Target, FeoA from Rhodospirillum rubrum: MPQLSPLSAPSTAADLPRILALSRLPEGHRAVVARIRAERDLAQKLADLGLRTGCEIRVIKGSDGGPLVVGLGDGRVGLGPEMAQAILVSPLRTP

Starting minibinder, 89 residues: MKYKVKIIAFGLDKKQKLEIKKLIEKYPEVTVTAKRKRTGGRPYYIFTLYFKDPKITEEEAEKIAFKIFKEIHKNFKKVKLAYLFNFLN

A model of the two together, with the target as the first chain:
Amino acid sequence: MPQLSPLSAPSTAADLPRILALSRLPEGHRAVVARIRAERDLAQKLADLGLRTGCEIRVIKGSDGGPLVVGLGDGRVGLGPEMAQAILVSPLRTP
Amino acid sequence: MKYKVKIIAFGLDKKQKLEIKKLIEKYPEVTVTAKRKRTGGRPYYIFTLYFKDPKITEEEAEKIAFKIFKEIHKNFKKVKLAYLFNFLN
Repeated sequence: MPQLSPLSAPSTAADLPRILALSRLPEGHRAVVARIRAERDLAQKLADLGLRTGCEIRVIKGSDGGPLVVGLGDGRVGLGPEMAQAILVSPLRTP
Repeated sequence: MKYKVKIIAFGLDKKQKLEIKKLIEKYPEVTVTAKRKRTGGRPYYIFTLYFKDPKITEEEAEKIAFKIFKEIHKNFKKVKLAYLFNFLN
């Protein structure tokens, strides 16, 4: 008997931790920046990019040897791996 | 439509800033300016890319920006990088 599942558009959002490093957020997901685990100097530089606690981002392109690219308002921000690991996010579960 | 890309680099000295600028200048699709910023102690640098082709598409501009970012990252492993891609109009 073939296995039938209910129709489900999103498959991975429900499996994500409530908080994770931005470097681990899969492509296509939206999230809110929850915490920046960085020295004050680096945290301020990330804020200069528009990446601050409470802002909404979405992953446009996952890291595959290049930057992790997120959408932030009308723009895009690419982050090297050290910066992406320093940003903790809370995934958004609503479509 | 105009696109502006800012490549932001942390943890580099003035020599590396000049080397990165020269690396970016190898790309005929763009012109580049560099600006030094100071926040909280250590300086960082903003390289602003301007696309020469006024009809460049978003996809083309982003591919060029991505390629430049990757080359900088490959050649300057200890420099922390980010970029900002914005529409100007």

The site centres on an exposed strand of FeoA. In the starting model, the binder's fourth strand pairs with it, with L81, Y83 and F85 making backbone hydrogen bonds to target G80, G78 and R76. On one side, the binder's second helix lays F66, F69 and H73 over target K61, P67, G80 and P81, while its E58 and E62 form salt bridges with target R76. On the other, binder I8, F10 and Y44 meet a helical surface that includes target K45, L49 and M83.

All structures and binding changes here are computed predictions, with none measured. Each candidate is built on the running best and compared with it.

## Candidate 1: E58R

E58R is expected to strengthen the complex with the target. In the binder's second helix, E58 forms a salt bridge with target R76. Arginine gives that up and even brings a like charge close to R76, but it hydrogen-bonds to the backbone of target D74. Elsewhere, binder F69 gains packing on target G78 and L79, and binder R42 pairs with target E39, while some helix contacts with target G66 and P67 are lost. The new contacts seem to outweigh the costs, and E58R is carried forward.

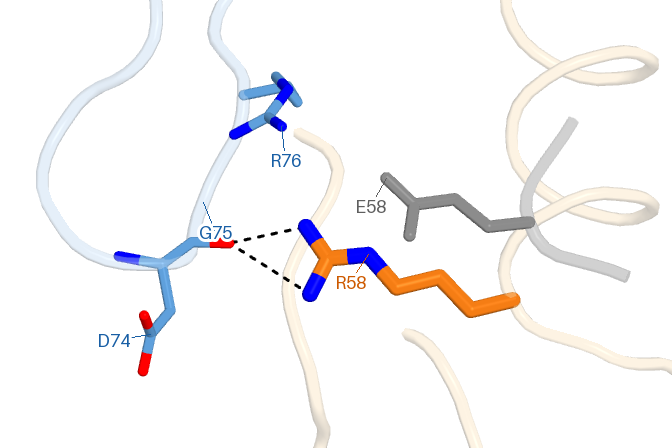
E58R beside target D74, G75 and R76, with the old side chain in gray, the new one in orange and target residues in blue. Here and below, any dashes link polar atoms that lie close in one sampled model; some don't hold up in repeat predictions, and the text doesn't count them.

## Candidate 2: T39V

The predicted binding outlook for T39V is negative. Valine swaps a hydroxyl for a methyl group at this position in the binder's second strand. Both residues pack on target D41, and binder F66 regains contact with target P67, so the contacts do not explain the decline. T39 stays.

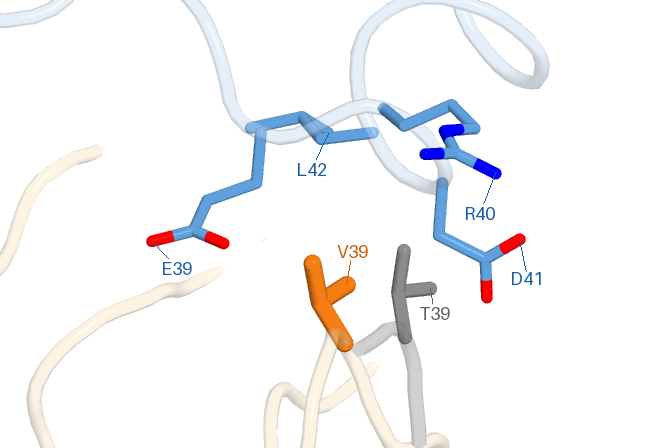
T39V near target E39, R40, D41 and L42, with the old binder laid onto the new pose.

## Candidate 3: L84Q

The computed effect of L84Q on binding is favorable. L84, in the binder's pairing strand, rests against target L49. Glutamine preserves that packing and adds a hydrogen bond to the L49 backbone. The gain plausibly comes from a side chain that can both lie against a nonpolar neighbour and satisfy a polar backbone group. L84Q joins the running best.

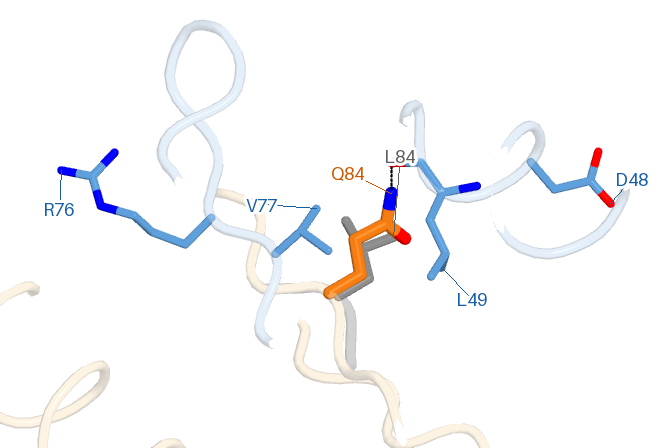
L84Q with target D48, L49, R76 and V77.

## Candidate 4: Y83F

With Y83F, the binder is expected to bind far less tightly. Removing the hydroxyl from this pairing-strand residue leaves its backbone bond and packing with target G78 intact, and the ring now touches target P67. However, binder F69 loses target G78, R58 loses its bond to target D74, and T39 leaves target D41. The hydroxyl may help position the surrounding residues, although it shows no hydrogen bond to the target. Y83 is retained.

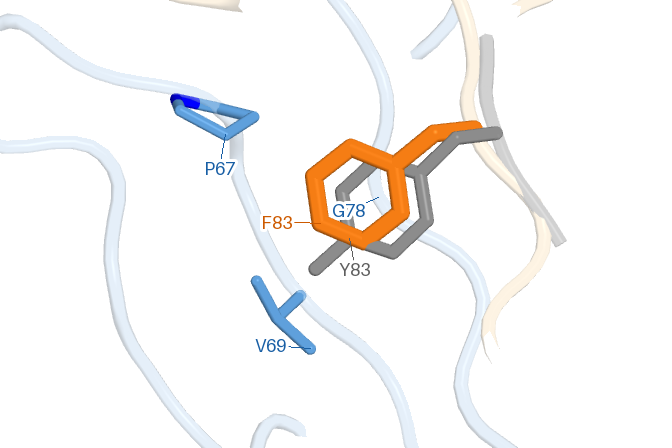
Y83F with target P67, V69 and G78.

## Candidate 5: A82P

A82P is predicted to weaken the complex greatly. The small A82 only grazes target L49, G78, L79 and M83, whereas proline packs on target L42 and L46. But the adjacent binder L81 loses its backbone bond to target G80, and binder F10 loses target M83. Proline restricts backbone geometry and lacks an amide hydrogen, so it probably distorts the pairing strand. The replacement is dropped.

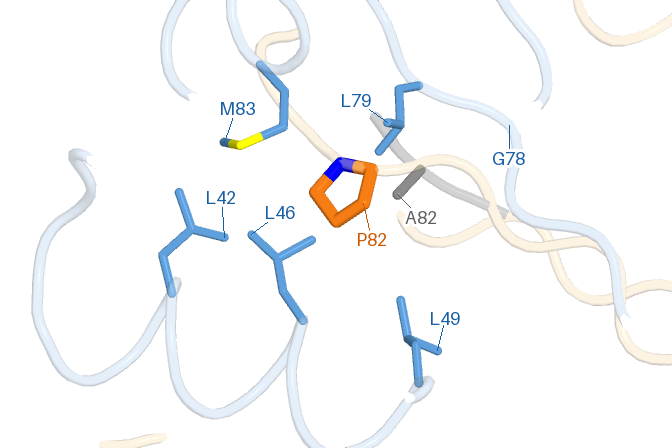
A82P among target L42, L46, L49, G78, L79 and M83.

## Candidate 6: R58K

For R58K, the modelled binding outlook is strongly negative. Lysine keeps the positive charge but loses the bond to the target D74 backbone and finds no lasting contact of its own. This suggests that arginine's value lies in its reach and its broad, hydrogen-bonding guanidinium group, which charge alone cannot replace. R58 stays.

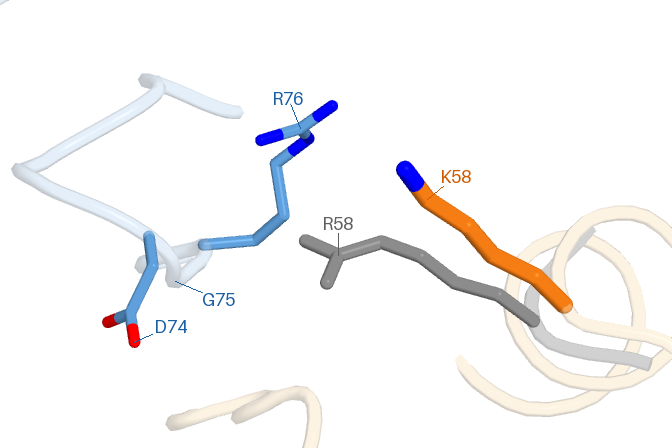
R58K near target D74, G75 and R76.

## Candidate 7: R42L

R42L has a favorable predicted effect on binding. In the binder's third strand, R42 forms a salt bridge with target E39. Leucine instead packs on target D41 and L42. Binder G41 also gains a backbone hydrogen bond to target D41, and binder T39 shifts from D41 to target Q44. A snug nonpolar fit appears to be worth more here than the ion pair, which must compete with water. R42L is carried forward.

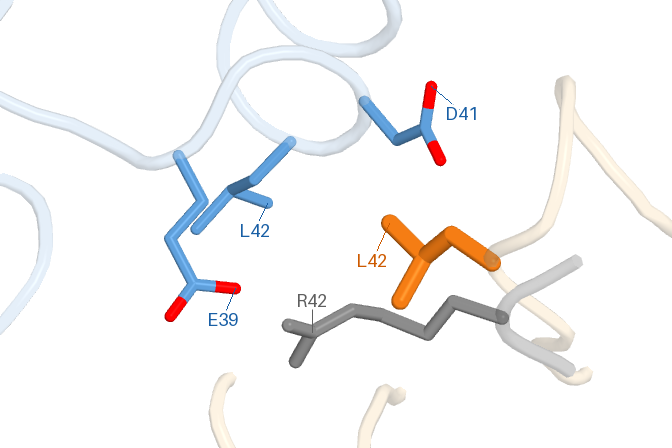
R42L with target E39, D41 and L42.

## Candidate 8: Y83F

With Y83F on the updated running best, the binder is expected to bind much less tightly. Phenylalanine keeps tyrosine's contacts with target V69 and G78 and again adds P67. Meanwhile, binder F69 comes away from target G78 and L79, and binder K70 moves from target P67 to G66. The ring's extra contact seems to come at the expense of the helix's fit, and tyrosine remains.

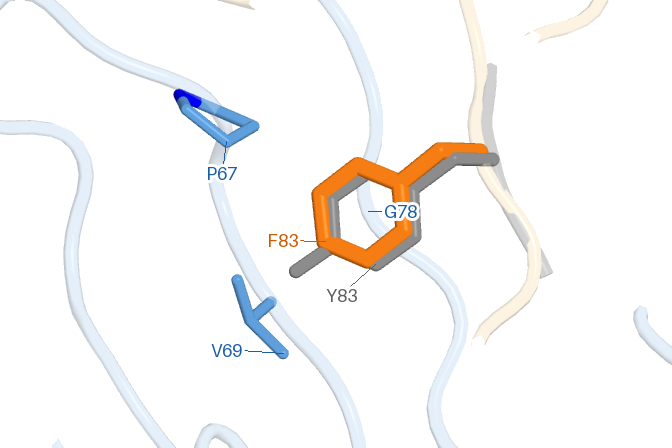
Y83F beside target P67, V69 and G78.

## Candidate 9: K17M

K17M is expected to leave the strength of the complex about unchanged. Neither lysine nor methionine makes a persistent target contact from this position in the binder's first helix, which is probably why removing the charge matters so little. The running best keeps K17.

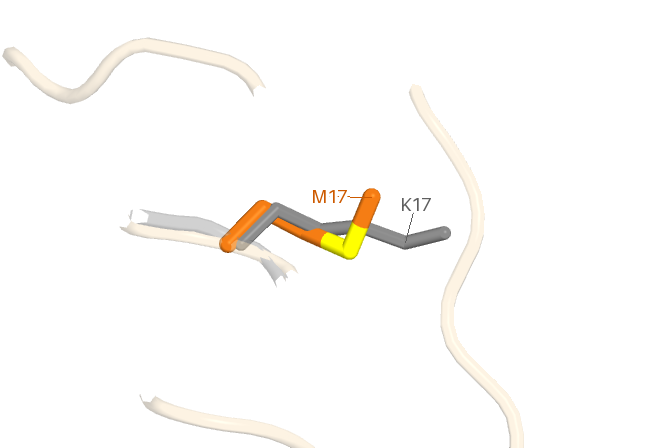
K17M, with no target residue close enough to be drawn.

## Candidate 10: F69Y

The predicted outlook for binding with F69Y is very poor. From the binder's second helix, F69 covers target P67, G78, L79 and G80, where the glycines let a flat ring approach the backbone. With tyrosine, the model cannot place the binder with confidence, so the new contacts are unknown. One possibility is that the hydroxyl has no room or polar partner in this patch. F69 stays.

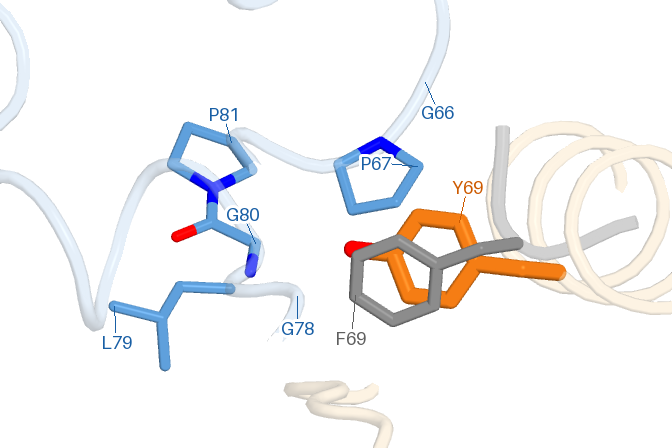
F69Y with target G66, P67, G78, L79, G80 and P81.

## Candidate 11: F10M

The computed effect of F10M on binding is detrimental. F10, in the binder's first strand, packs on target L42, K45 and M83. Methionine holds on to L42 and K45 but misses M83. Binder G41 also loses its bond to target D41, and binder L42 loses contact with target L42. A broad, rigid ring likely fills this space and supports its neighbours better than a flexible chain. F10 is kept.

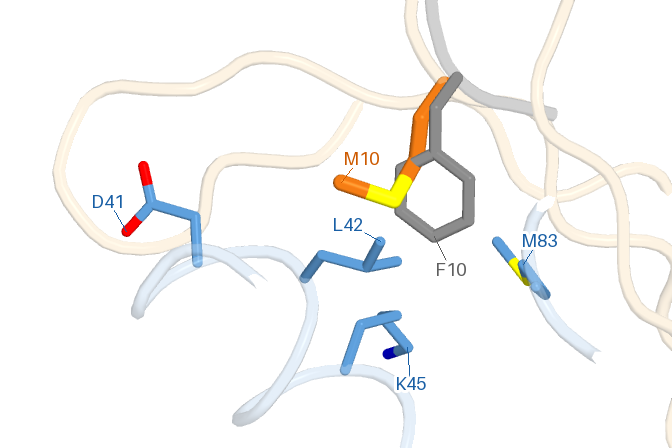
F10M with target D41, L42, K45 and M83.

## Candidate 12: K80R

With K80R, the binder is expected to bind about as tightly as before. At the start of the pairing strand, K80 only brushes target L42 and E82. Arginine packs on target M83, but the added contact brings no clear predicted benefit, and K80 remains.

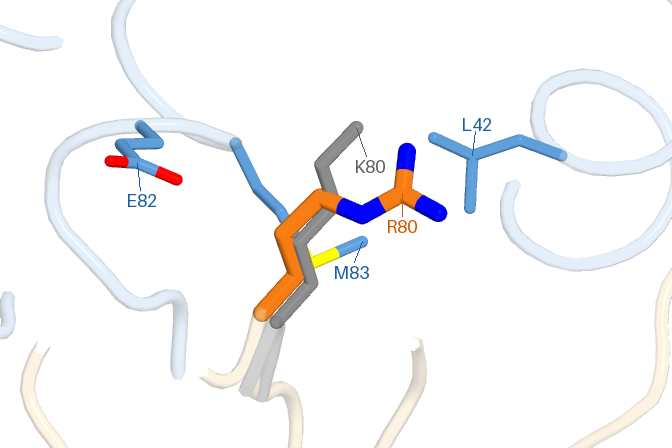
K80R near target L42, E82 and M83.

## Candidate 13: F69D

F69D is expected to weaken the complex severely. Aspartate still touches target P67 but gives up the ring's cover of G78, L79 and G80. Binder K70 and H73 also lose target P67, and new packing by binder Y83 and F85 does not compensate. Together with F69Y, this suggests that the position needs a large side chain with no polar tip. The running best is unchanged.

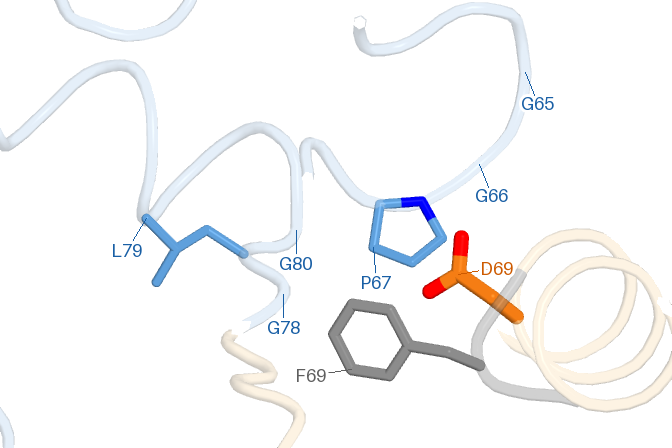
F69D with target G65, G66, P67, G78, L79 and G80.

## Candidate 14: F85Y

F85Y has a negative predicted binding outlook. At the far end of the pairing strand, both rings pack on target R76 and both residues keep the backbone bond to it. Binder K80 even gains contact with target M83, so the contacts offer no clear reason for the loss. F85 stays.

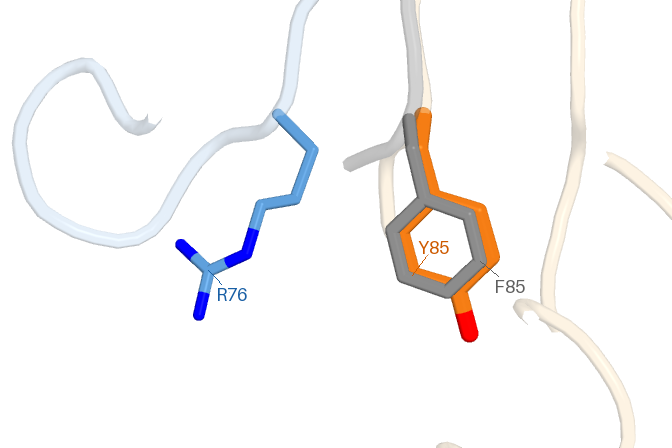
F85Y against target R76.

## Candidate 15: K6E and G41K

The combined effect of K6E and G41K on binding is predicted to be favorable. Binder position 6, in the first strand, has no stable target contact before or after. In the loop, K41 preserves glycine's backbone bond to target D41, and binder K80 gains packing on target M83. A lysine near that aspartate could be electrostatically helpful, but no salt bridge appears, and neither replacement is tested alone. Both are carried forward, with the credit unassigned.

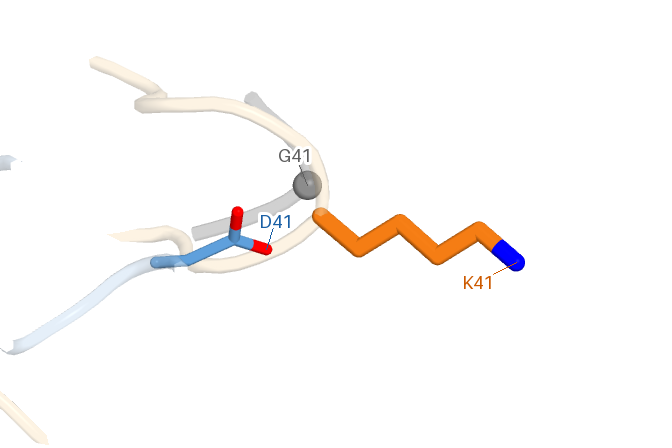
G41K beside target D41.

## Candidate 16: Y83F

With Y83F in this background, the binder is expected to bind far more weakly. Phenylalanine retains target G78 and adds P67 and V69, while binder F69 loses target G78, H73 loses target P67 and K80 loses target M83. In each background tested, this ring gains P67 as F69 leaves G78, suggesting that the two aromatic residues fit as a pair. Y83 is retained.

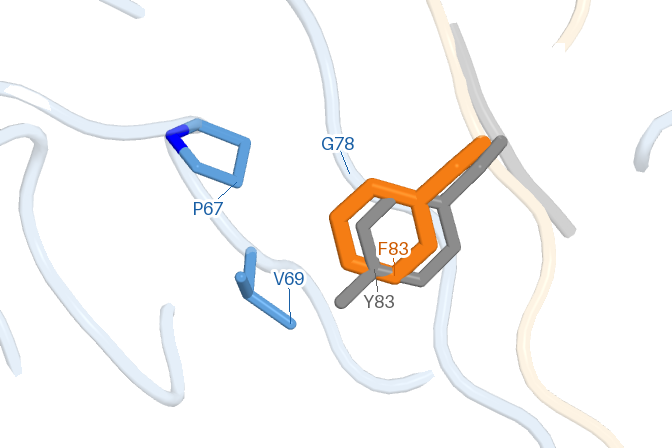
Y83F next to target P67, V69 and G78.

## Candidate 17: E62D and F85S

Together, E62D and F85S are expected to weaken the complex. The shorter acid in the binder's second helix still forms a salt bridge with target R76, and serine keeps the pairing strand's backbone bond to that residue. Poorer salt-bridge geometry or the missing ring could be responsible, but the contacts do not distinguish them. Neither replacement is kept.

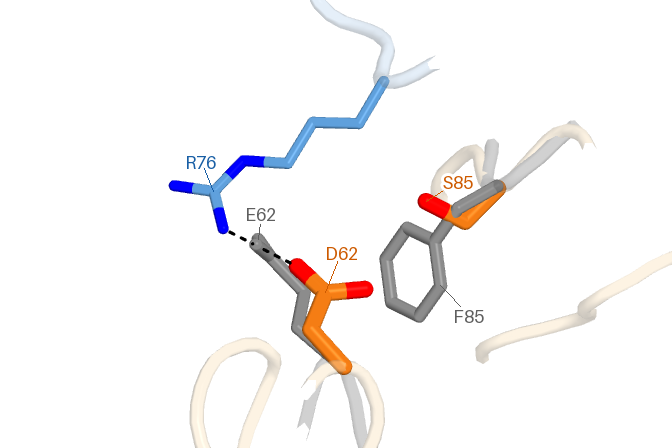
E62D and F85S around target R76.

## Candidate 18: T39V

The predicted binding outlook for T39V is roughly neutral on this running best. Threonine now packs on target Q44. Valine keeps that contact and adds target D41 and K45, while binder Y44 gains a hydrogen bond to K45. These additions yield no clear gain, so T39 stays. The same replacement was unfavorable earlier, a reminder that an outcome can depend on the rest of the binder.

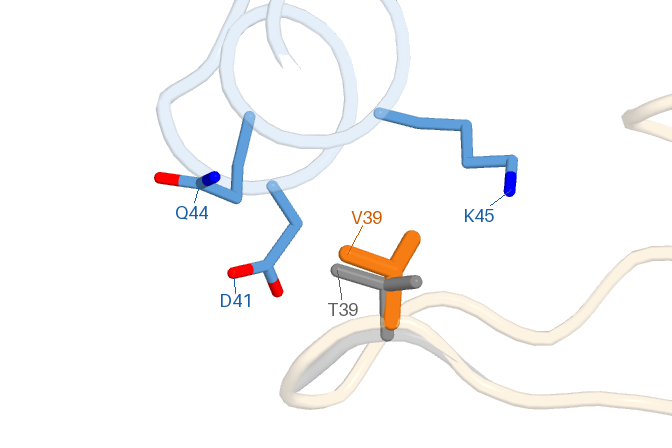
T39V with target D41, Q44 and K45.

## What FeoA wants from a binder

The best design overall is candidate 15: MKYKVEIIAFGLDKKQKLEIKKLIEKYPEVTVTAKRKRTGKLPYYIFTLYFKDPKITREEAEKIAFKIFKEIHKNFKKVKLAYQFNFLN

It carries K6E, G41K, R42L, E58R and L84Q. Its interface is modelled with confidence, and it is predicted to bind far better than the starting design.

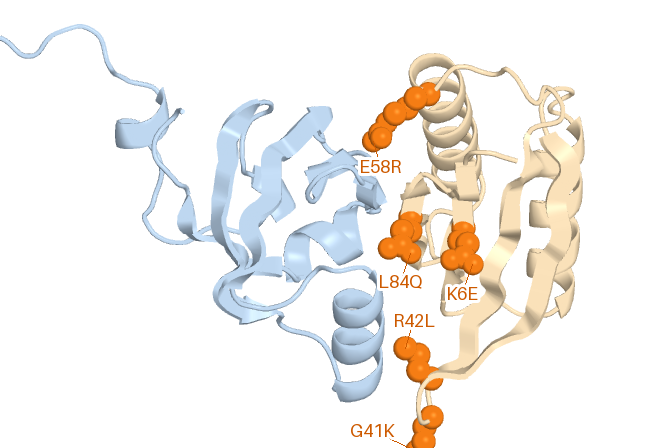
The final complex, with the target in pale blue, the binder in pale orange and side chains that differ from the start as orange spheres.

The predictions favor an undistorted binder strand whose residues 81, 83 and 85 pair with target G80, G78 and R76. Along it, they favor alanine over proline at 82, tyrosine at 83, phenylalanine at 85, and a glutamine at 84 that both packs on target L49 and bonds to its backbone.

Beside that strand, they favor nonpolar cover from the binder: F69 over target P67, G78 and L79, F10 against target L42, K45 and M83, and leucine at 42 against target D41 and L42. Near target R76, they favor binder R58 reaching the D74 backbone, with binder E62 supplying the salt bridge.

The replacements to avoid, on these predictions, are proline at binder position 82, polar groups at 69, and the seemingly mild Y83F and R58K, with smaller penalties for F10M and F85Y. Extra contacts alone are a poor guide, especially when they unseat neighbouring residues.